# Minibinder substitutions against CbiX

The target is the cobalamin biosynthesis protein CbiX from Tumebacillus.

Target sequence: MTTTGILLVAHGSIVPGAEADVEQLARFLRAATGIPTVEIGYLEYTEPSLQAAVKVCLAQGLTDLLVVPYFLTDGYLCKKALRIVREALGGTDLLLYETNPLGGAPELIEAMLEAVARAERV

Starting binder: MTKLEQLEFIYGVMMKQFGILTADTEYAKKMGKPKEEIDSDAEMVVILAILIEETAEMIKEAN

Here is the predicted structure of the unmutated complex.
């Protein structure tokens, strides 16, 4: 039996209310996929920490965890955040899947990035 | 949603994120964070600035 959860991994911010965008994405994902376990963890500044978010995921009886980095690029901080998540999951039976990084509004940012890529091909 | 409406929405989202990430970068510098972390934030600010400029041009062309 497969029970899938999603962990959104974000940098965090000192700016009050900055977390609203990733929280909206989590709500959208729950509604669109029907997956009830969609958790958010922050590398820095914002609660909950990556470790705390992983702990919540582990308490959900999941077989699979889909880790989604909420970053524009696969840069230093994205890599650091993913290392922390992997270390916190070490020694568990949970099957781990990681996606490529996502931006602030993934469906719209992807359209913009595709437009830039098309310009290079011409 | 029209293409122009989509572009204006994306522009607004990116402008908001640009302000947030700029503030976080300035905070990281003030707090003396490792150079690698500051550079990672600054790189994302530059990428957003480029995308914002491209989106603004696309909006001008759609009008």
């Amino acid at each position: 039996m497969t029970t899938t959860g999603i962990l959104l991994v974000a940098h965090g911010s000192i700016v009050p209310g900055a977390e609203a965008d990733v929280e909206q994405l989590a709500r959208f994902l729950r509604a669109a996929t029907g997956i009830p376990t969609v958790e958010i963890g922050y590398l820095e500044y914002t609660e909950p920490s990556l470790q705390a978010a992983v702990k919540v995921c582990l308490a959900q009886g999941l077989t699979d965890l889909l880790v989604v980095p909420y970053f524009l690029t696969d840069g230093y901080l994205c890599k650091k955040a993913l290392r922390i998540v992997r270390e916190a999951l070490g020694g568990t039976d949970l099957l781990l899947y990681e996606t490529n990084p996502l931006g602030g509004a993934p469906e719209l940012i992807e359209a913009m990035l595709e437009a830039v890529a098309r310009a290079e091909r011409v | 949603m029209t293409k122009l409406e989509q572009l204006e929405f994306i522009y607004g989202v990116m402008m908001k994120q640009f302000g947030i990430l700029t503030a976080d970068t300035e905070y990281a510098k003030k707090m003396g964070k490792p150079k690698e972390e500051i550079d990672s934030d600054a790189e994302m600010v530059v990428i957003l600035a480029i995308l914002i400029e491209e989106t603004a041009e696309m909006i001008k062309e759609a009008n």

All structures and binding changes described here were predicted by a model, not measured.

## Along the binder's two helices

The first design carried I20F/D24N and ranked lower than the start. Both substitutions lay in the binder's first helix, where one introduced an aromatic ring and the other removed a negative charge. Neither this design nor the start could be placed reliably on the target, so contacts could not explain the difference. The start remained the running best.

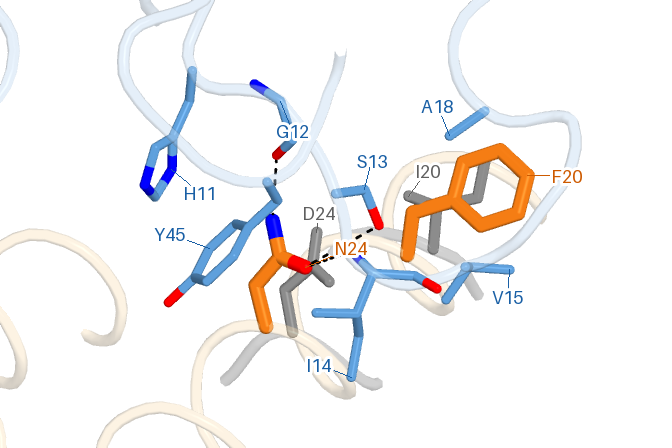
Binder substitutions I20F and D24N, with old side chains in gray, new ones in orange, and target residues including S13, I14, V15 and A18 in blue. Dashes in these pictures mark polar contacts in a single prediction; the text counts only contacts that most of the models share.

With F9I/I20Y, predicted affinity was essentially unchanged. The first helix lost an aromatic ring at position 9 and gained one at position 20. How the binder sat on the target was still uncertain, and neither substitution was kept.

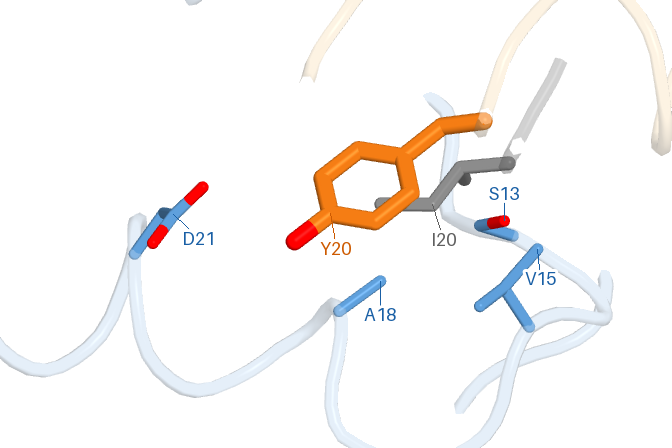
Binder I20Y beside target S13, V15, A18 and D21.

D24E/T55V was predicted to bind more weakly than the start. It lengthened an acidic side chain in the first helix and exchanged a hydroxyl for a methyl group in the second. Without a dependable model of the complex, the loss could not be traced to a contact.

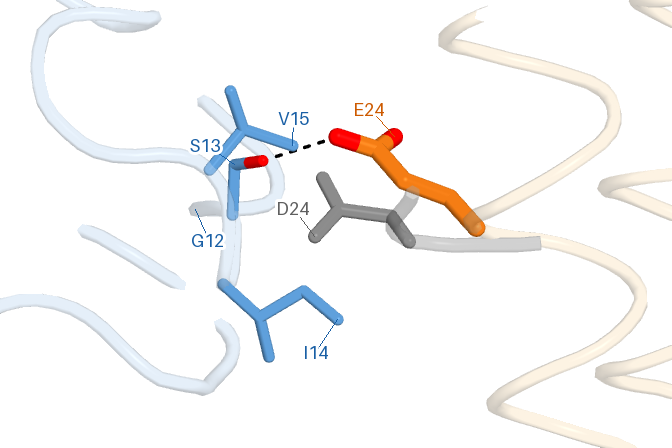
Binder D24E near target G12, S13, I14 and V15.

Predicted affinity decreased with Y27E/S40M. An acid replaced the aromatic ring late in the first helix, and a long nonpolar side chain replaced a small polar one in the second. The binder's placement stayed unresolved, and the pair was dropped.

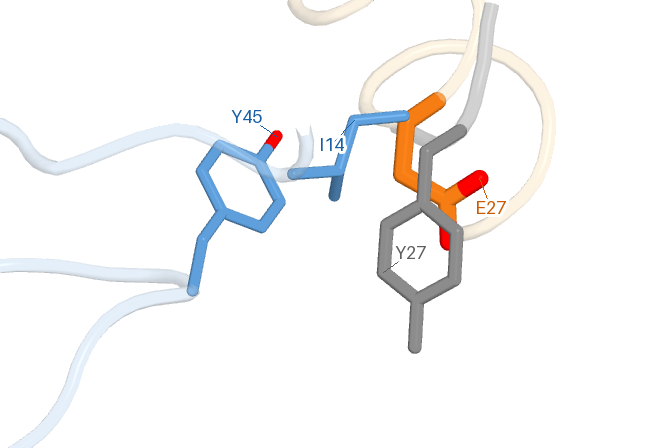
Binder Y27E with target I14 and Y45.

The I10G/Y27I design also ranked below the start. Glycine tends to destabilize helices, which may have mattered at binder position 10, but the tyrosine was removed at the same time and there were no trustworthy contacts to compare.

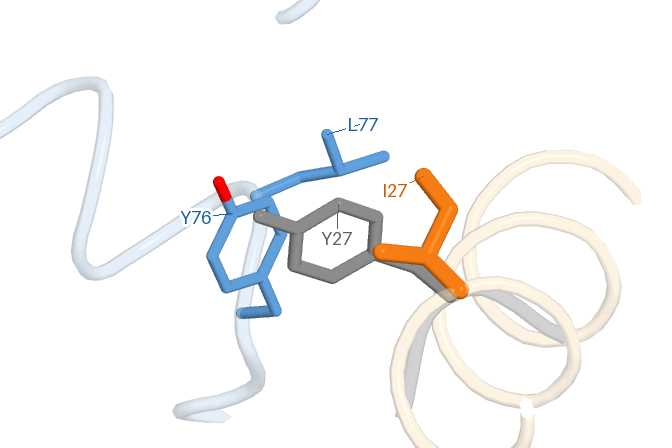
Binder Y27I near target Y76 and L77, with the old binder superimposed on the new pose.

F9Y/E37L lowered predicted affinity. It added a hydroxyl to a ring in the first helix and replaced an acid with leucine in the second. Again no clear binding arrangement emerged to explain the result, and the start remained the running best.

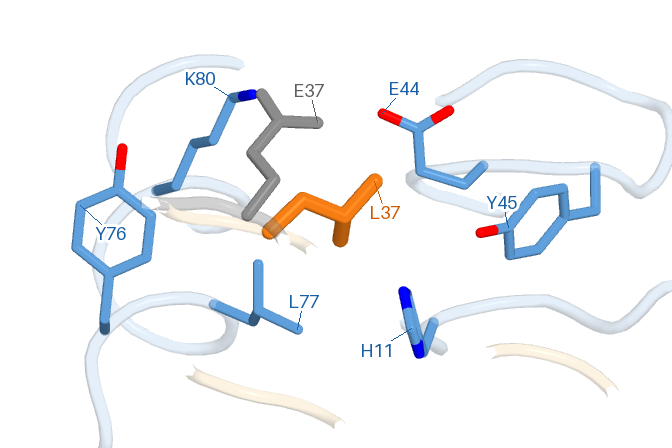
Binder E37L among target H11, E44, Y45, Y76, L77 and K80.

## Around target D21, L72 and Y76

With K16R/L48A, the modelled interface improved greatly, and this design became the running best. The binder now took up a well-defined position. Its R16, in the first helix, formed a salt bridge with target D21, while its A48, in the second, only grazed target L72. Arginine's broad, charged tip may have engaged the aspartate better than lysine did, or the smaller alanine may have let the helix settle closer. The pair shared the credit, and both were carried forward.

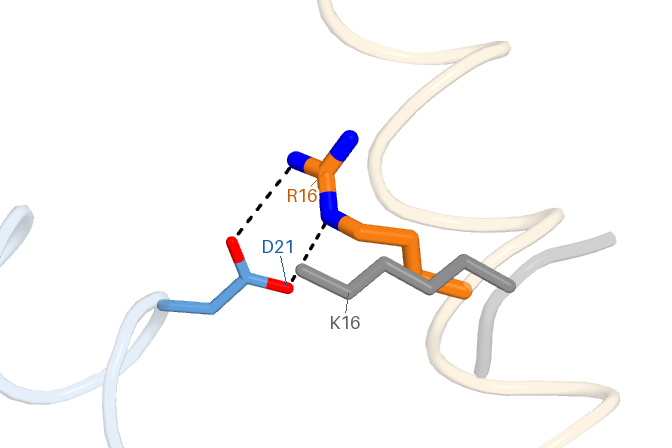
Binder K16R opposite target D21.

L21P/E36F ranked far below the new running best. Binder L21 had made only slight contact with target L72, and binder E36 had rested against target Y76. After the substitutions, the complex could no longer be modelled reliably. Proline lacks the backbone NH needed for helical hydrogen bonding, so distortion of the first helix was a plausible cause, though the bulky phenylalanine could also have contributed.

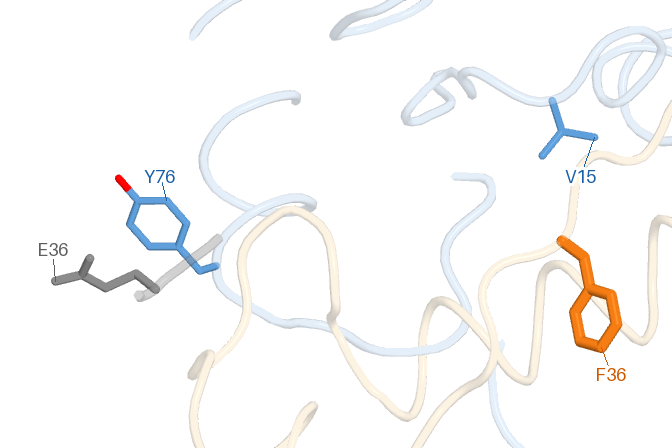
Binder E36F near target V15 and Y76, with the variant superimposed on the earlier design's pose.

Predicted affinity fell sharply with E43K/M44F. In the running best, binder E43 lay against target T73, and binder M44 spanned F71, L72 and T73 of the same target loop. The variant had no dependable placement. A charge reversal next to a rigid ring may have spoiled the second helix's fit to this loop.

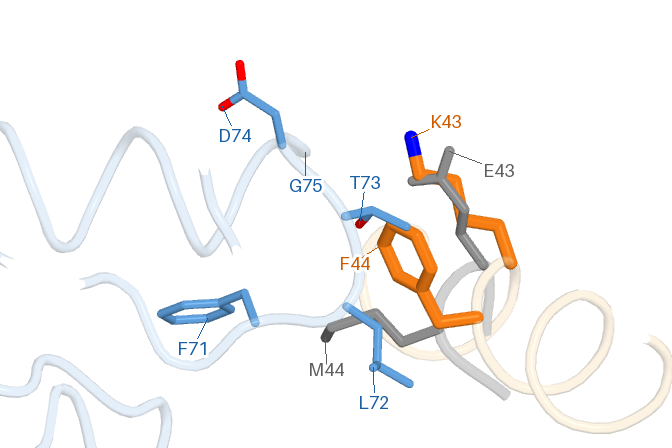
Binder E43K and M44F along target F71 to G75, with the variant superimposed on the earlier design's pose.

K3N/R16L was predicted to bind much more weakly. Binder position 3 had no persistent target contact before or after, whereas leucine at 16 gave up the salt bridge to target D21 and found no lasting replacement. The binder shifted, its Q17 now hydrogen bonding to target D21 and its M14 leaving target L72. The lost salt bridge was the likelier cause, although the design did not isolate it.

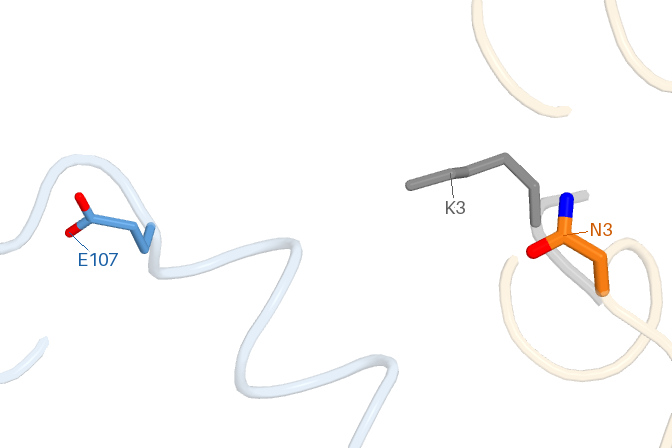
Binder K3N with target E107.

Q6I/M44Q ranked about level with the running best and was not adopted. Neither residue at binder position 6 engaged the target consistently. Glutamine at 44 lost methionine's contact with target F71, but still lay against target L72 and T73 and added a hydrogen bond to the backbone of that leucine. A flexible, unbranched side chain therefore seemed acceptable here even with a polar end.

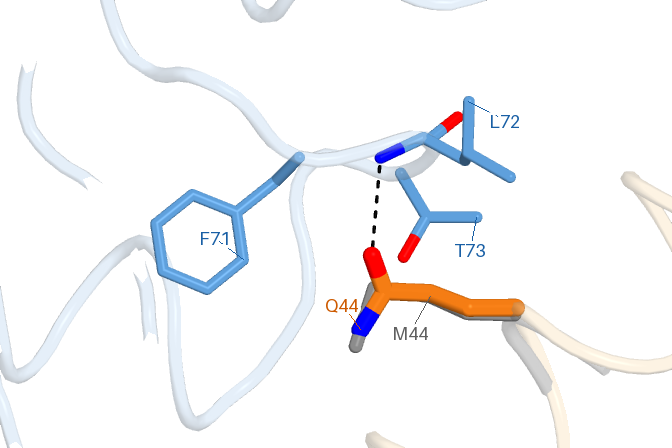
Binder M44Q beside target F71, L72 and T73.

The modelled interface deteriorated severely with E36T/E37R. Both binder glutamates, early in the second helix, had leaned on target Y76. Binder E37 had also contacted target L77 and formed a salt bridge with target K80, despite sitting near the similarly charged target E44. The variant lost any well-defined placement. Arginine might have suited the neighbouring acid, but it would have opposed the lysine, so losing the salt bridge and nearby packing may have outweighed any benefit.

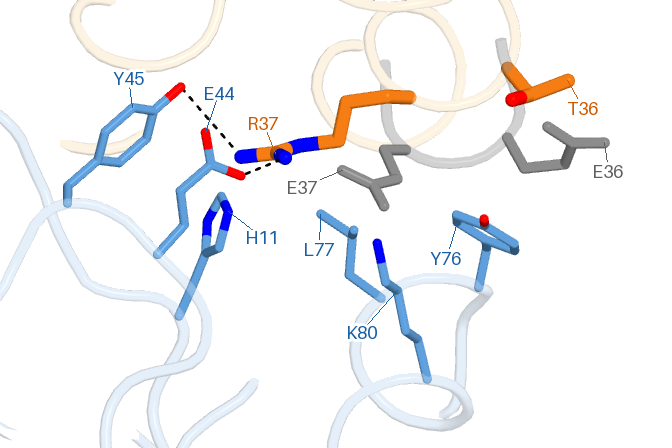
Binder E36T and E37R with target residues including E44, Y76, L77 and K80.

## Target P106 to I109 and the surface near H11

I10S/I47K produced a large increase in predicted affinity and became the running best. Binder I10 had only brushed target L108, whereas serine hydrogen bonded to the backbone of target P106 and L108. Lysine at binder position 47 preserved isoleucine's packing against target L72 and T73. New contacts also appeared, with binder M1, K3 and F9 meeting target I109, E107 and Q24, respectively. A small hydroxyl suits exposed backbone and may have drawn this end of the binder closer, though the lysine's share could not be separated.

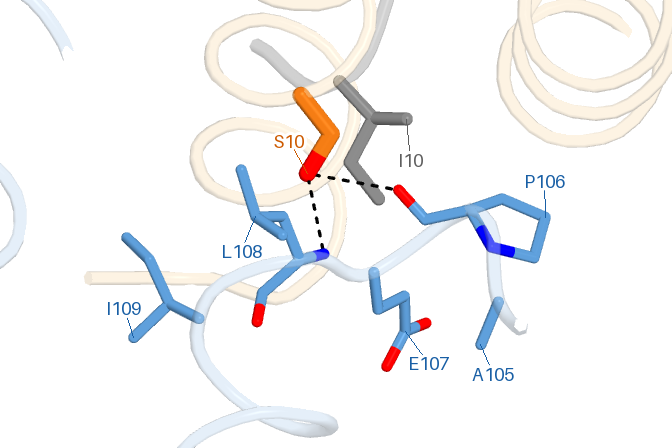
Binder I10S beside target A105, P106, E107, L108 and I109.

F9V/D41L was predicted to bind more tightly, and both substitutions were carried forward. Binder F9 had lain against target Q24, L25 and I109, while valine scarcely reached the last of these. In the second helix, binder D41 had hydrogen bonded to target H11, and leucine instead packed against target H11 and L77. Elsewhere, binder K33 and M58 lost their packing against target Y45 and E107, respectively. Covering the surface opposite position 41 with a nonpolar group, without the cost of burying a charge, may have more than offset these losses.

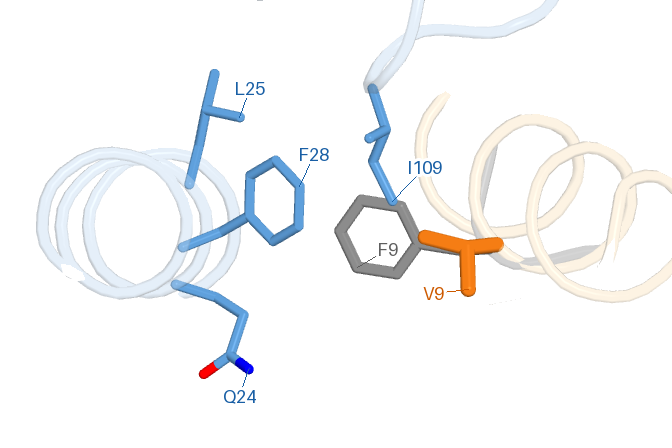
Binder F9V with target Q24, L25, F28 and I109.

## The target's L72 loop and the contacts of the binder's first helix

Y27F/M44L ranked far lower than the running best. Phenylalanine at binder position 27 kept the tyrosine's contacts with target I14 and Y45. Leucine at 44 held on to target L72 and T73 but not F71. Binder S40 also lost its hydrogen bond to the backbone of target Y76, and binder E43 lost its hydrogen bond and packing with target T73. Since the M44Q design had given up target F71 at no evident cost, this wider loosening seemed a better explanation, although the missing tyrosine hydroxyl could not be excluded.

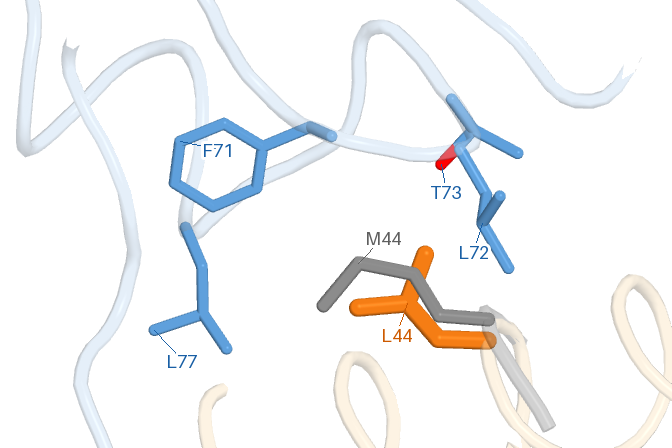
Binder M44L near target F71, L72, T73 and L77.

Predicted affinity decreased with Q6K/A48T. Binder Q6 had by now come to rest against target E110, and lysine only skimmed target P106, E107 and E110. Threonine at 48 made fuller contact with target L72 than alanine had. However, binder M1 left target I109, and binder K3 lost its packing and salt bridge with target E107. The looser N-terminal end probably mattered more than the added contact, and a positive charge near two acids brought no new salt bridge.

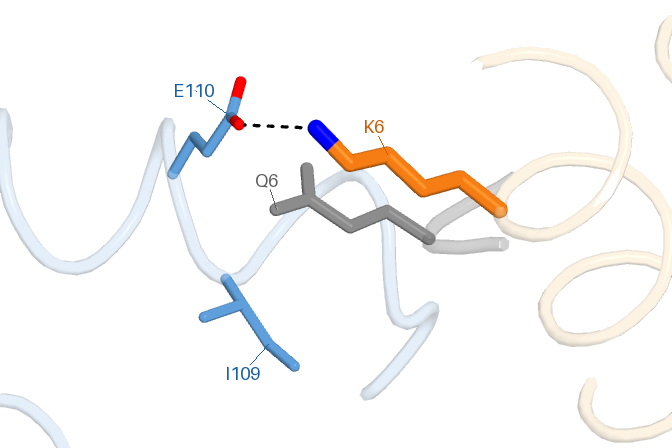
Binder Q6K beside target I109 and E110.

With V13R/D24W, the modelled interface deteriorated greatly. Binder V13 had nestled against target D21 and L108. Binder D24 had contacted target S13 and hydrogen bonded both to it and to the backbone of target I14. The variant could not be positioned with confidence. Both new side chains were much larger, and tryptophan could not accept hydrogen bonds as aspartate did, so crowding and lost polar contacts were both plausible causes.

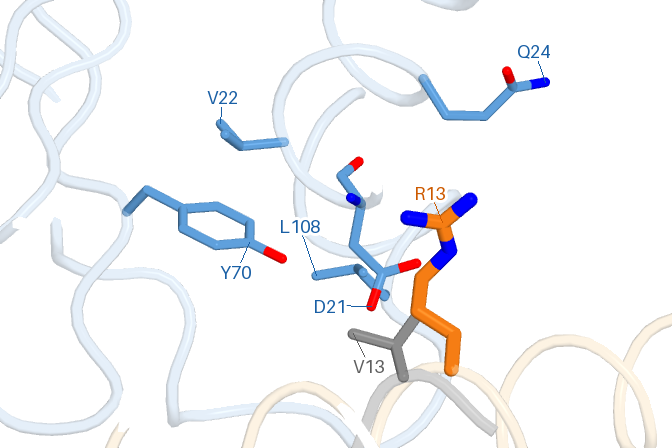
Binder V13R among target D21, V22, Q24, Y70 and L108, with the variant superimposed on the earlier design's pose.

V13T/M44F was predicted to bind far more weakly. Threonine at binder position 13 stayed against target L108 but left target D21, which gained a hydrogen bond from binder Q17. Phenylalanine at 44 kept methionine's partners and also reached target L77. Yet binder S40 lost its packing and backbone hydrogen bond with target Y76, and binder K3 no longer packed against target E107. The ring may have gained contact at its neighbours' expense, but M44F was never tested alone.

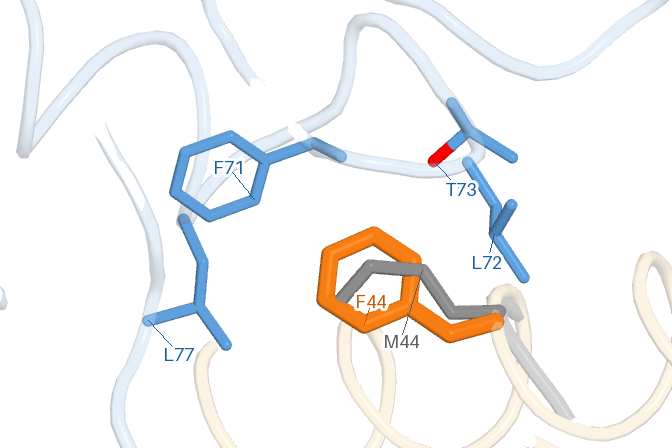
Binder M44F with target F71, L72, T73 and L77.

K3R/R16Y ranked lower than the running best. Arginine at binder position 3 retained the salt bridge to target E107 but not the packing. Tyrosine at 16 lay against target D21 and hydrogen bonded to the backbone of target G17, in place of the salt bridge. Binder S10 gained packing against target P106 and binder Q17 a hydrogen bond to target D21, while binder V13 and E43 parted from target D21 and T73, respectively. As with R16L, the result suggested that neutral contacts did not fully replace the charge pair.

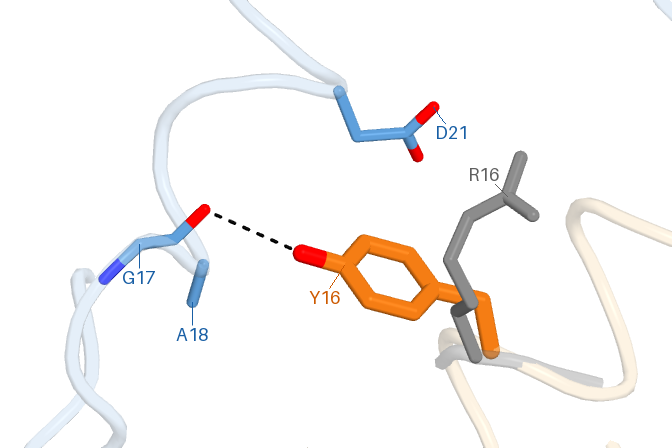
Binder R16Y near target G17, A18 and D21.

## The whole interface

The best design overall combined K16R/L48A, I10S/I47K and F9V/D41L. It ranked far above the start, and its interface was predicted with confidence.

Final binder: MTKLEQLEVSYGVMMRQFGILTADTEYAKKMGKPKEEIDSLAEMVVKAAILIEETAEMIKEAN

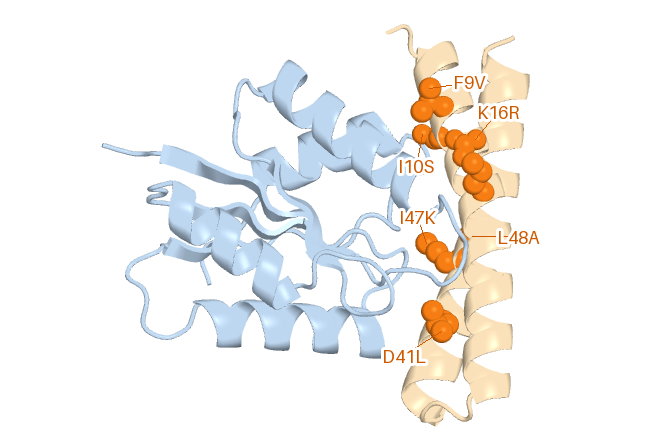
The final complex, with the target in pale blue, the binder in pale orange, and side chains that differ from the start as orange spheres.

Along the binder's first helix, the predictions favored serine at 10 for the backbone of target P106 and L108, a compact nonpolar residue at 13, and arginine at 16 for target D21. The best design also retained aspartate at 24 for target S13 and I14, and tyrosine at 27 against target I14 and Y45. At the N-terminal end, binder M1, K3 and Q6 met target I109, E107 and E110, respectively.

Along the second helix, they favored glutamates at 36 and 37 by target Y76, the latter paired with target K80, and serine at 40 for the backbone of target Y76 and L77. Leucine at 41 covered target H11 and L77, while binder E43, a flexible, unbranched residue at 44, and K47 lined the target's F71 to T73 loop. Smaller residues sufficed at binder positions 9 and 48.

Because substitutions came in pairs, these individual preferences remained inferences. The predictions disfavored designs with a neutral residue at binder position 16, a reversed charge at 37 or 43, leucine or phenylalanine at 44, bulky residues at 13 and 24, or a proline within the first helix.